The target is the RNA polymerase subunit sigma-70 from Limnohabitans.

Target sequence: MTELPPSTLQHLLAQIGQQDFKAFERVYRHYHDRVFAFVLHMHADRADGEEITNDVFLTLAKNPMAYQGHARFSTWLLGIAKNKVFDRMRQRGRHVRTESVDENTWCAMADASGDVVTQALRHEKSLALDHCRDQLPLEQKQALYLAYYIDASVEVIAAEQQCPTGTVKSRLFNARQSMRRCLERWQGGVTP

Starting minibinder: MSPEEIQRKIELFLIKQLARRRGLSNPEISRERKREAIESLARRMMGIELTEEEIQEVLDYLQ

Predicted complex (target, then binder):
Amino acid sequence: MTELPPSTLQHLLAQIGQQDFKAFERVYRHYHDRVFAFVLHMHADRADGEEITNDVFLTLAKNPMAYQGHARFSTWLLGIAKNKVFDRMRQRGRHVRTESVDENTWCAMADASGDVVTQALRHEKSLALDHCRDQLPLEQKQALYLAYYIDASVEVIAAEQQCPTGTVKSRLFNARQSMRRCLERWQGGVTP
Amino acid sequence: MSPEEIQRKIELFLIKQLARRRGLSNPEISRERKREAIESLARRMMGIELTEEEIQEVLDYLQ
Repeated sequence: MTELPPSTLQHLLAQIGQQDFKAFERVYRHYHDRVFAFVLHMHADRADGEEITNDVFLTLAKNPMAYQGHARFSTWLLGIAKNKVFDRMRQRGRHVRTESVDENTWCAMADASGDVVTQALRHEKSLALDHCRDQLPLEQKQALYLAYYIDASVEVIAAEQQCPTGTVKSRLFNARQSMRRCLERWQGGVTP
Repeated sequence: MSPEEIQRKIELFLIKQLARRRGLSNPEISRERKREAIESLARRMMGIELTEEEIQEVLDYLQ
């Protein structure tokens, strides 16, 4: 929740479009670490992650007015980053994701009761959050990040992951359950 | 500042940030190896060749 104020952001983006380097630098320094952290969690090694992150900001610099204000600016930036991550993964030997359809795992996405996972993802980085996320299978982590940080629908996630929507629903359910159990163990003083 | 000039300034700024994050400010890395890494980053990330002045500017930034 560290967005620049909307009027400030719109002013800075207009200034970038008018070739103002200082405006670019301010946006870069404010959003860089969030974009980089997201890219690393989406399955980029550190070197690729740094390159992808800078490419995101170069893309922004070339067309700052592409942002139309329909989503939070951070969400929009992470959408660009997501596209670049998946493009890289497809280029590295074309990873056709093996689809796993769990017929008995059609979980209601409407289970919002006491959602410690959603609150943890919204509020801050923490050692517990980092630890528990790193234990998720890659496809589950990606699905969770797309749904939560990009507000992507199940259909969008399925298209990105090249799998049926039922598989996405299972991934999201399992990811939330694994995260909840892990975070609860962390709160109970049990550290793996 | 012309569009080409600001674009180049942004590219150079991004190279500086990336070089620092990769640890190229480490004094144990020779200046020659730093230069090679900087040139490689410019080619991979922007498809550009840095001028000698720009390479020197990045090296000075890393001091």

Every structure and outcome here is a computational prediction, and none comes from an assay.

What happens with F13->L/R21->Y in the binder? Predicted binding is much weaker. In the starting design, F13 lies against the target's F21, F24, E25, Y28 and R29, while binder R21 hydrogen-bonds to target H32. The mutant cannot be placed on the target with confidence, so it is unclear which substitution does the damage.

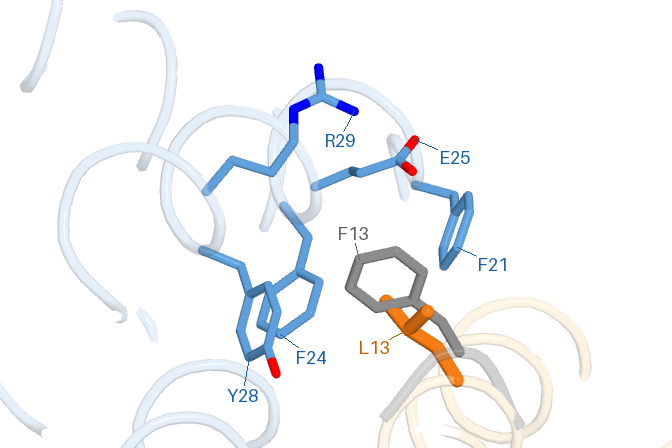
Binder F13->L beside target F21, F24, E25, Y28 and R29, with the old side chain in gray, the new one in orange and the target in blue. Only one of the repeated predictions is pictured each time, with dashes for its possible hydrogen bonds; only those that persist from model to model count as bonds in the text.

How does E11->R/L18->K/R21->M fare? Predicted affinity decreases. K18 forms a salt bridge with the target's E50, but R11 brings a positive charge close to target K62. M21 touches target H32 and F36 without arginine's hydrogen bond. The repulsion and the lost bond may together outweigh the new salt bridge.

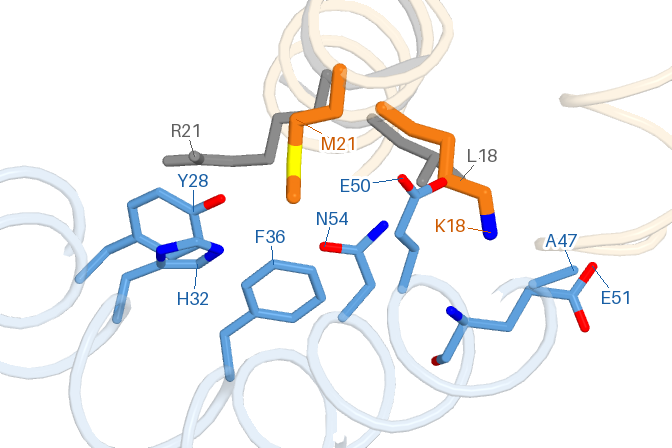
Binder R21->M and L18->K near target H32, F36 and E50.

What about I6->F/E11->Q? The modelled interface improves greatly, and this becomes the best design so far. Isoleucine at binder position 6 meets the target's Q19 and F21, whereas the broader phenylalanine ring also reaches I16 and D20. Q11 only grazes target L58, as the glutamate did. The contacts point toward the ring, though the removal of a charge could also contribute.

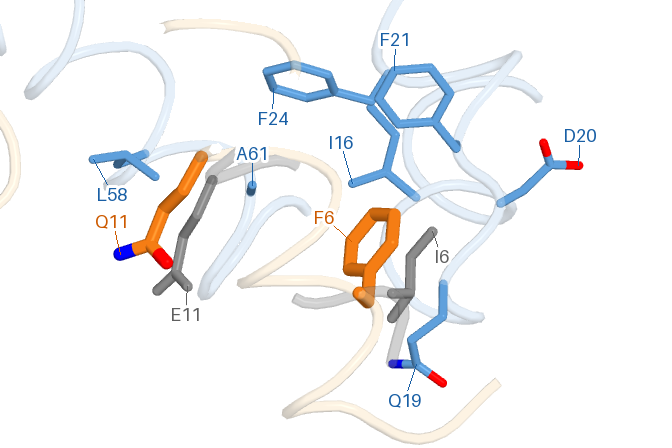
Binder I6->F and E11->Q with target I16, Q19, D20, F21 and L58.

Does adding L18->T/M46->F change anything? Predicted binding is stronger, so both substitutions are carried forward. T18 stays against the target's E50 and adds a hydrogen bond to N54, a plausible fit for a small hydroxyl side chain on a polar patch. On the binder's second helix, F46 meets target L58, where methionine met N54. Nearby, binder Q11 settles against L58 as L14 loses it, and M45 picks up N54.

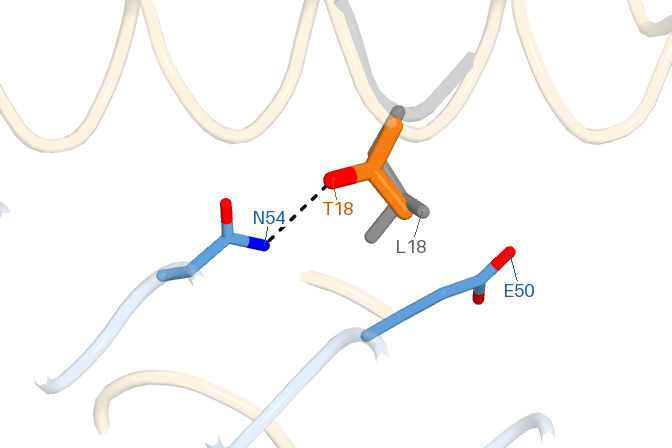
Binder L18->T beside target E50 and N54.

Where does P3->Q/Q7->G/L14->H lead? The modelled interface deteriorates sharply. Q3 gains a hydrogen bond to the target's Q19. H14 keeps leucine's partners, target Y28 and N54, adds F24 and bonds to the N54 backbone. However, G7 makes no lasting contact, binder I10 loses target A61, and Q11 loses L58. Glycine may loosen the first helix, and histidine may be too polar for leucine's site.

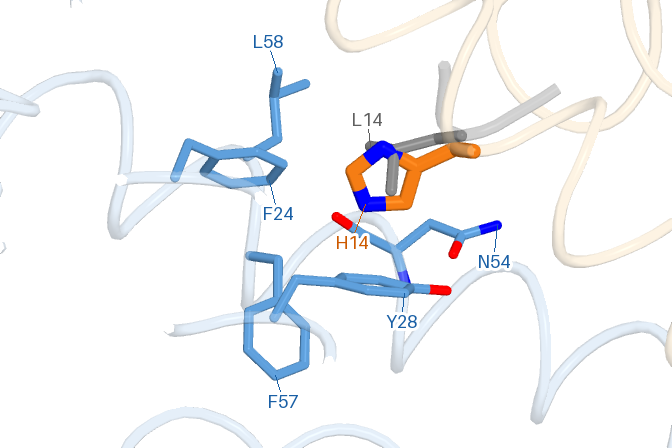
Binder L14->H among target F24, Y28, N54 and L58.

What is the effect of F6->S/Q17->L/R21->Y? Predicted affinity decreases steeply. S6 hydrogen-bonds to the target's Q19 but gives up the ring's contacts with I16, D20 and F21. L17 adds target E25, while Y21 rests against H32 without the hydrogen bonds that arginine makes to Y28 and H32 in the best design so far. A few gains elsewhere apparently cannot offset losses at both ends of the helix.

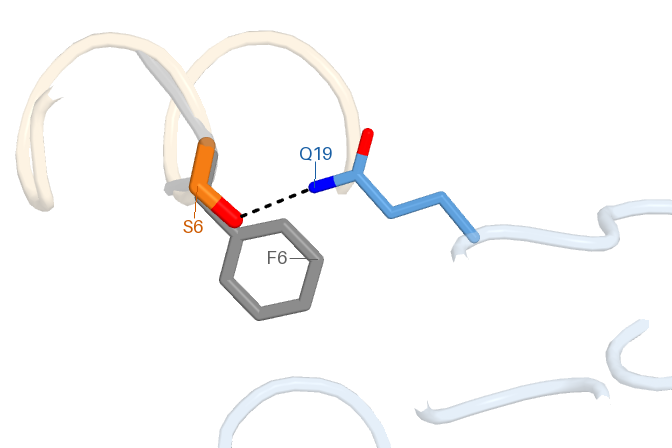
Binder F6->S near target Q19, with the old binder laid onto the new pose.

How does the binder respond to Q17->G/R44->L/F46->D? Predicted binding is weaker. G17 has no side chain to lean on the target's Y28. L44 remains beside target E51 but cannot form arginine's salt bridge, and D46 abandons L58 to merely brush K62. Binder R21 also loses its hydrogen bond to H32. Any of these losses could contribute.

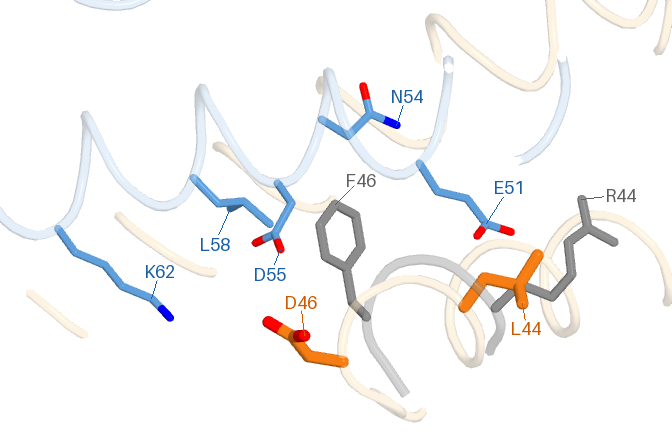
Binder R44->L and F46->D near target E51, L58 and K62.

And F6->S/Q17->Y/R21->A? The modelled interface deteriorates badly, and no reliable bound arrangement emerges. There are no new contacts to read, but the mutant removes both the ring beside the target's I16 and F21 and the arginine that bonds to Y28 and H32. Both may serve as anchors.

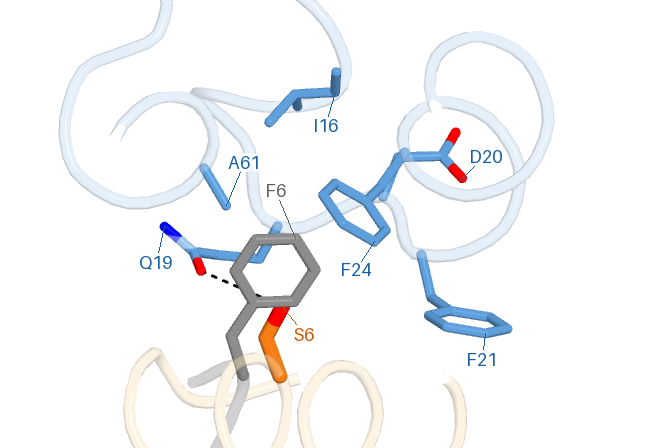
Binder F6->S with target I16, Q19, D20 and F21.

What comes of I10->H/M45->Q/F46->E? Predicted binding is far weaker. Binder I10 sits among the target's F21, F24, L58 and A61, all nonpolar. Histidine there loses L58, and E46 hardly reaches L58 either. Q45 hydrogen-bonds to target E50 and N54, but the unchanged binder F6 slips away from I16, D20 and F21. Polar side chains probably suit this hydrophobic patch poorly.

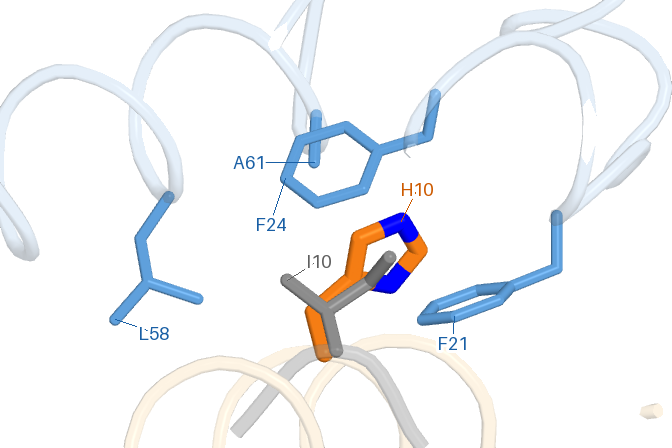
Binder I10->H among target F21, F24, L58 and A61.

What does R21->K/R22->L do? Predicted affinity decreases substantially. K21 keeps a hydrogen bond to the target's H32 and forms a salt bridge with E50, but loses the bond to Y28. L22 gives up arginine's salt bridge with E50 and finds no stable partner, while binder I10 loses target L58 and A61. A single lysine seems unable to do the work of both arginines, whose broad tips can bond in several directions.

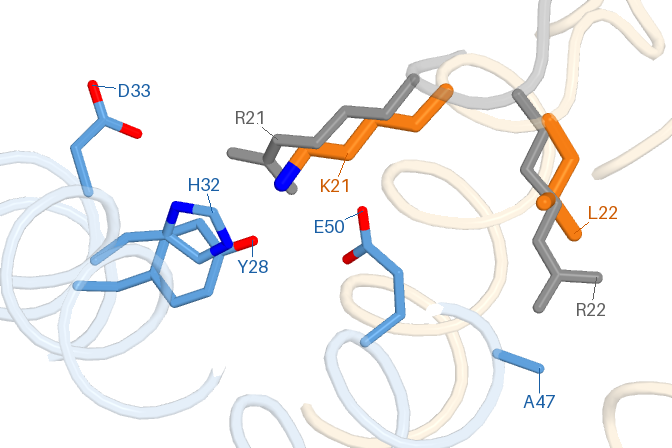
Binder R21->K and R22->L near target Y28, H32 and E50.

How about F6->H/L14->D? Predicted binding is much weaker. H6 bonds to the backbone of the target's Q19 and still meets F21, but no longer reaches I16 or D20. D14 keeps target N54 and loses Y28. Placing a charge beside that aromatic ring is likely costly, and a polar ring may be a poor stand-in for phenylalanine.

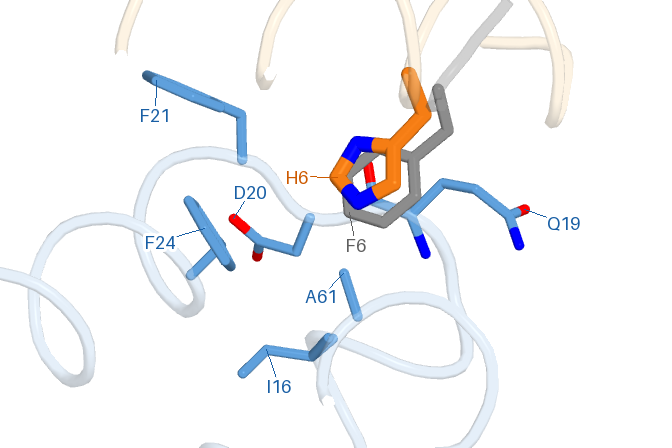
Binder F6->H with target I16, Q19, D20 and F21.

What changes with F6->L/R44->S? The modelled interface deteriorates. L6 touches only the target's Q19 and F21, just as the original isoleucine did, which suggests that position 6 needs reach as well as hydrophobicity. S44 also trades the salt bridge with target E51 for a hydrogen bond, so the cost may be shared.

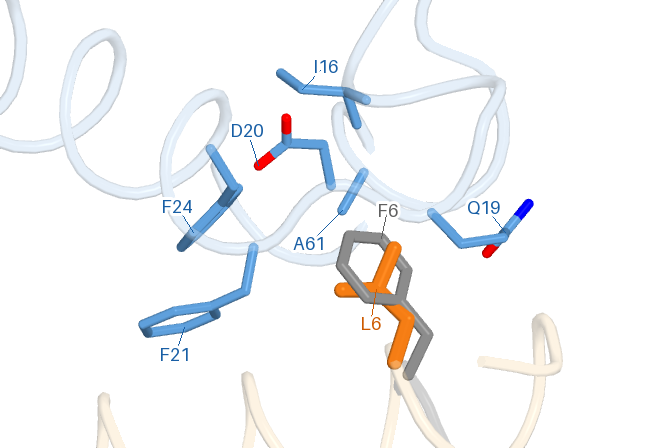
Binder F6->L beside target I16, Q19, D20 and F21.

How does I10->M/L14->A compare? Predicted affinity decreases. M10 preserves isoleucine's contacts with the target's F21, F24, L58 and A61. A14, however, is too short to reach target Y28, and binder Q11 loses L58. The gap left by leucine is the likelier cause, although methionine's flexibility could matter too.

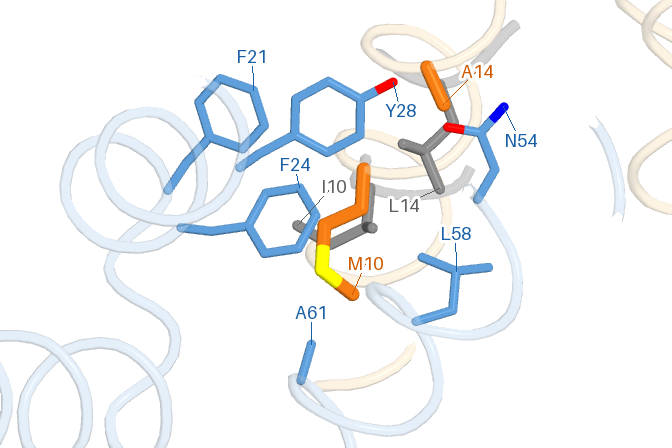
Binder I10->M and L14->A with target F21, F24, Y28, N54, L58 and A61.

What results from P3->A/I10->V/M45->H? Predicted affinity increases, making this the best design so far. A3, like proline, only skims the target's Q19. The smaller V10 retains all of isoleucine's partners, and H45 hydrogen-bonds to target N54 while lying against E50 and E51. Binder F6 now reaches target A61, and F46 reaches N54. Valine may allow a closer fit and histidine may suit its polar neighbours, but their effects cannot be separated.

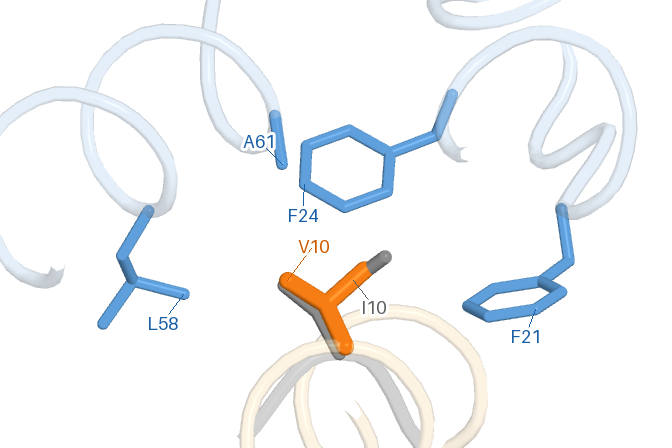
Binder I10->V among target F21, F24, L58 and A61.

Where does L14->Y/R21->Y/R44->H leave the design? The modelled interface deteriorates markedly. Y14 loses the target's Y28 and hydrogen-bonds to D55 instead. Y21 gives up the bonds to target Y28 and H32 and lies against E50. H44 makes no consistent contact, though arginine was by now only marginally involved. The bulky tyrosines appear to pull the binder away from Y28 and H32.

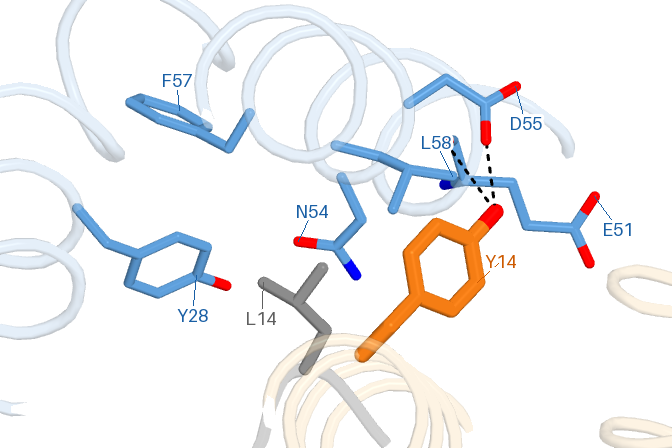
Binder L14->Y near target Y28, N54 and D55.

What happens with Q7->W/F13->L? Predicted binding is weaker. W7 keeps glutamine's contact with the target's K62 and adds L58 and A61. L13 retains most of phenylalanine's partners but loses target R29. Elsewhere, binder F6 trades target I16 for F24, and Q11 loses L58. Tryptophan may crowd its neighbours, or leucine may cover the site less well; the contacts do not settle which.

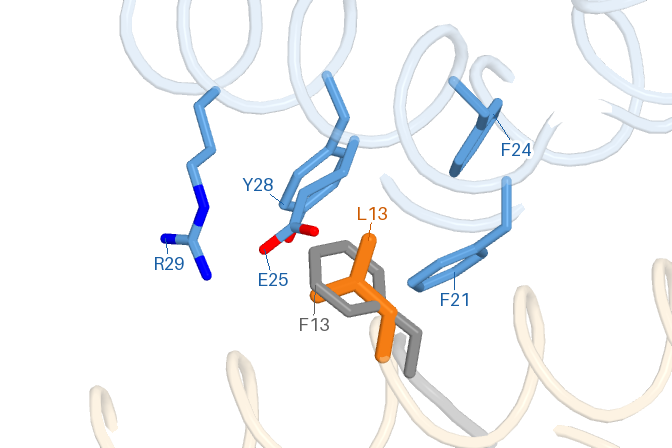
Binder F13->L with target F21, F24, E25, Y28 and R29.

The best design overall carries P3->A/I6->F/I10->V/E11->Q/L18->T/M45->H/M46->F. Its predicted binding is far stronger than the starting design's, and its interface is modelled with confidence.

Final sequence: MSAEEFQRKVQLFLIKQTARRRGLSNPEISRERKREAIESLARRHFGIELTEEEIQEVLDYLQ

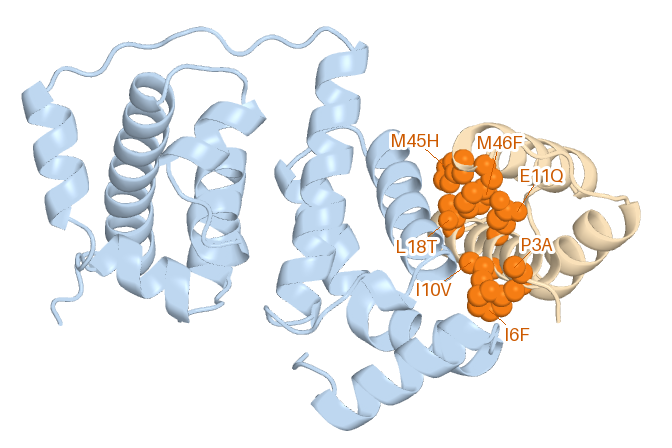
The whole final complex, with the target in pale blue, the binder in pale orange and the side chains that differ from the start as orange spheres.

So what does this target want? The predictions favor a hydrophobic face along the binder's first helix, bearing in mind that every substitution was tried in combination. That means phenylalanine at 6 against the target's I16, Q19, D20 and F21, a compact valine at 10 among F21, F24, L58 and A61, phenylalanine at 13 stretching from F21 to R29, and leucine at 14 against Y28. From the second helix, binder F46 helps cover target L58.

Further along, the predictions favor polar partners. Binder Q17 rests against target Y28, R21 bonds to Y28 and H32, and R22 pairs with E50, while T18 and H45 both hydrogen-bond to N54.

They disfavor mutants that replace binder F6, F13, L14 or R21, put histidine at 10 or an acid at 46, place glycine in the first helix, or bring a positive charge near target K62. In these models, a new hydrogen bond or salt bridge does not appear to make up for lost hydrophobic coverage.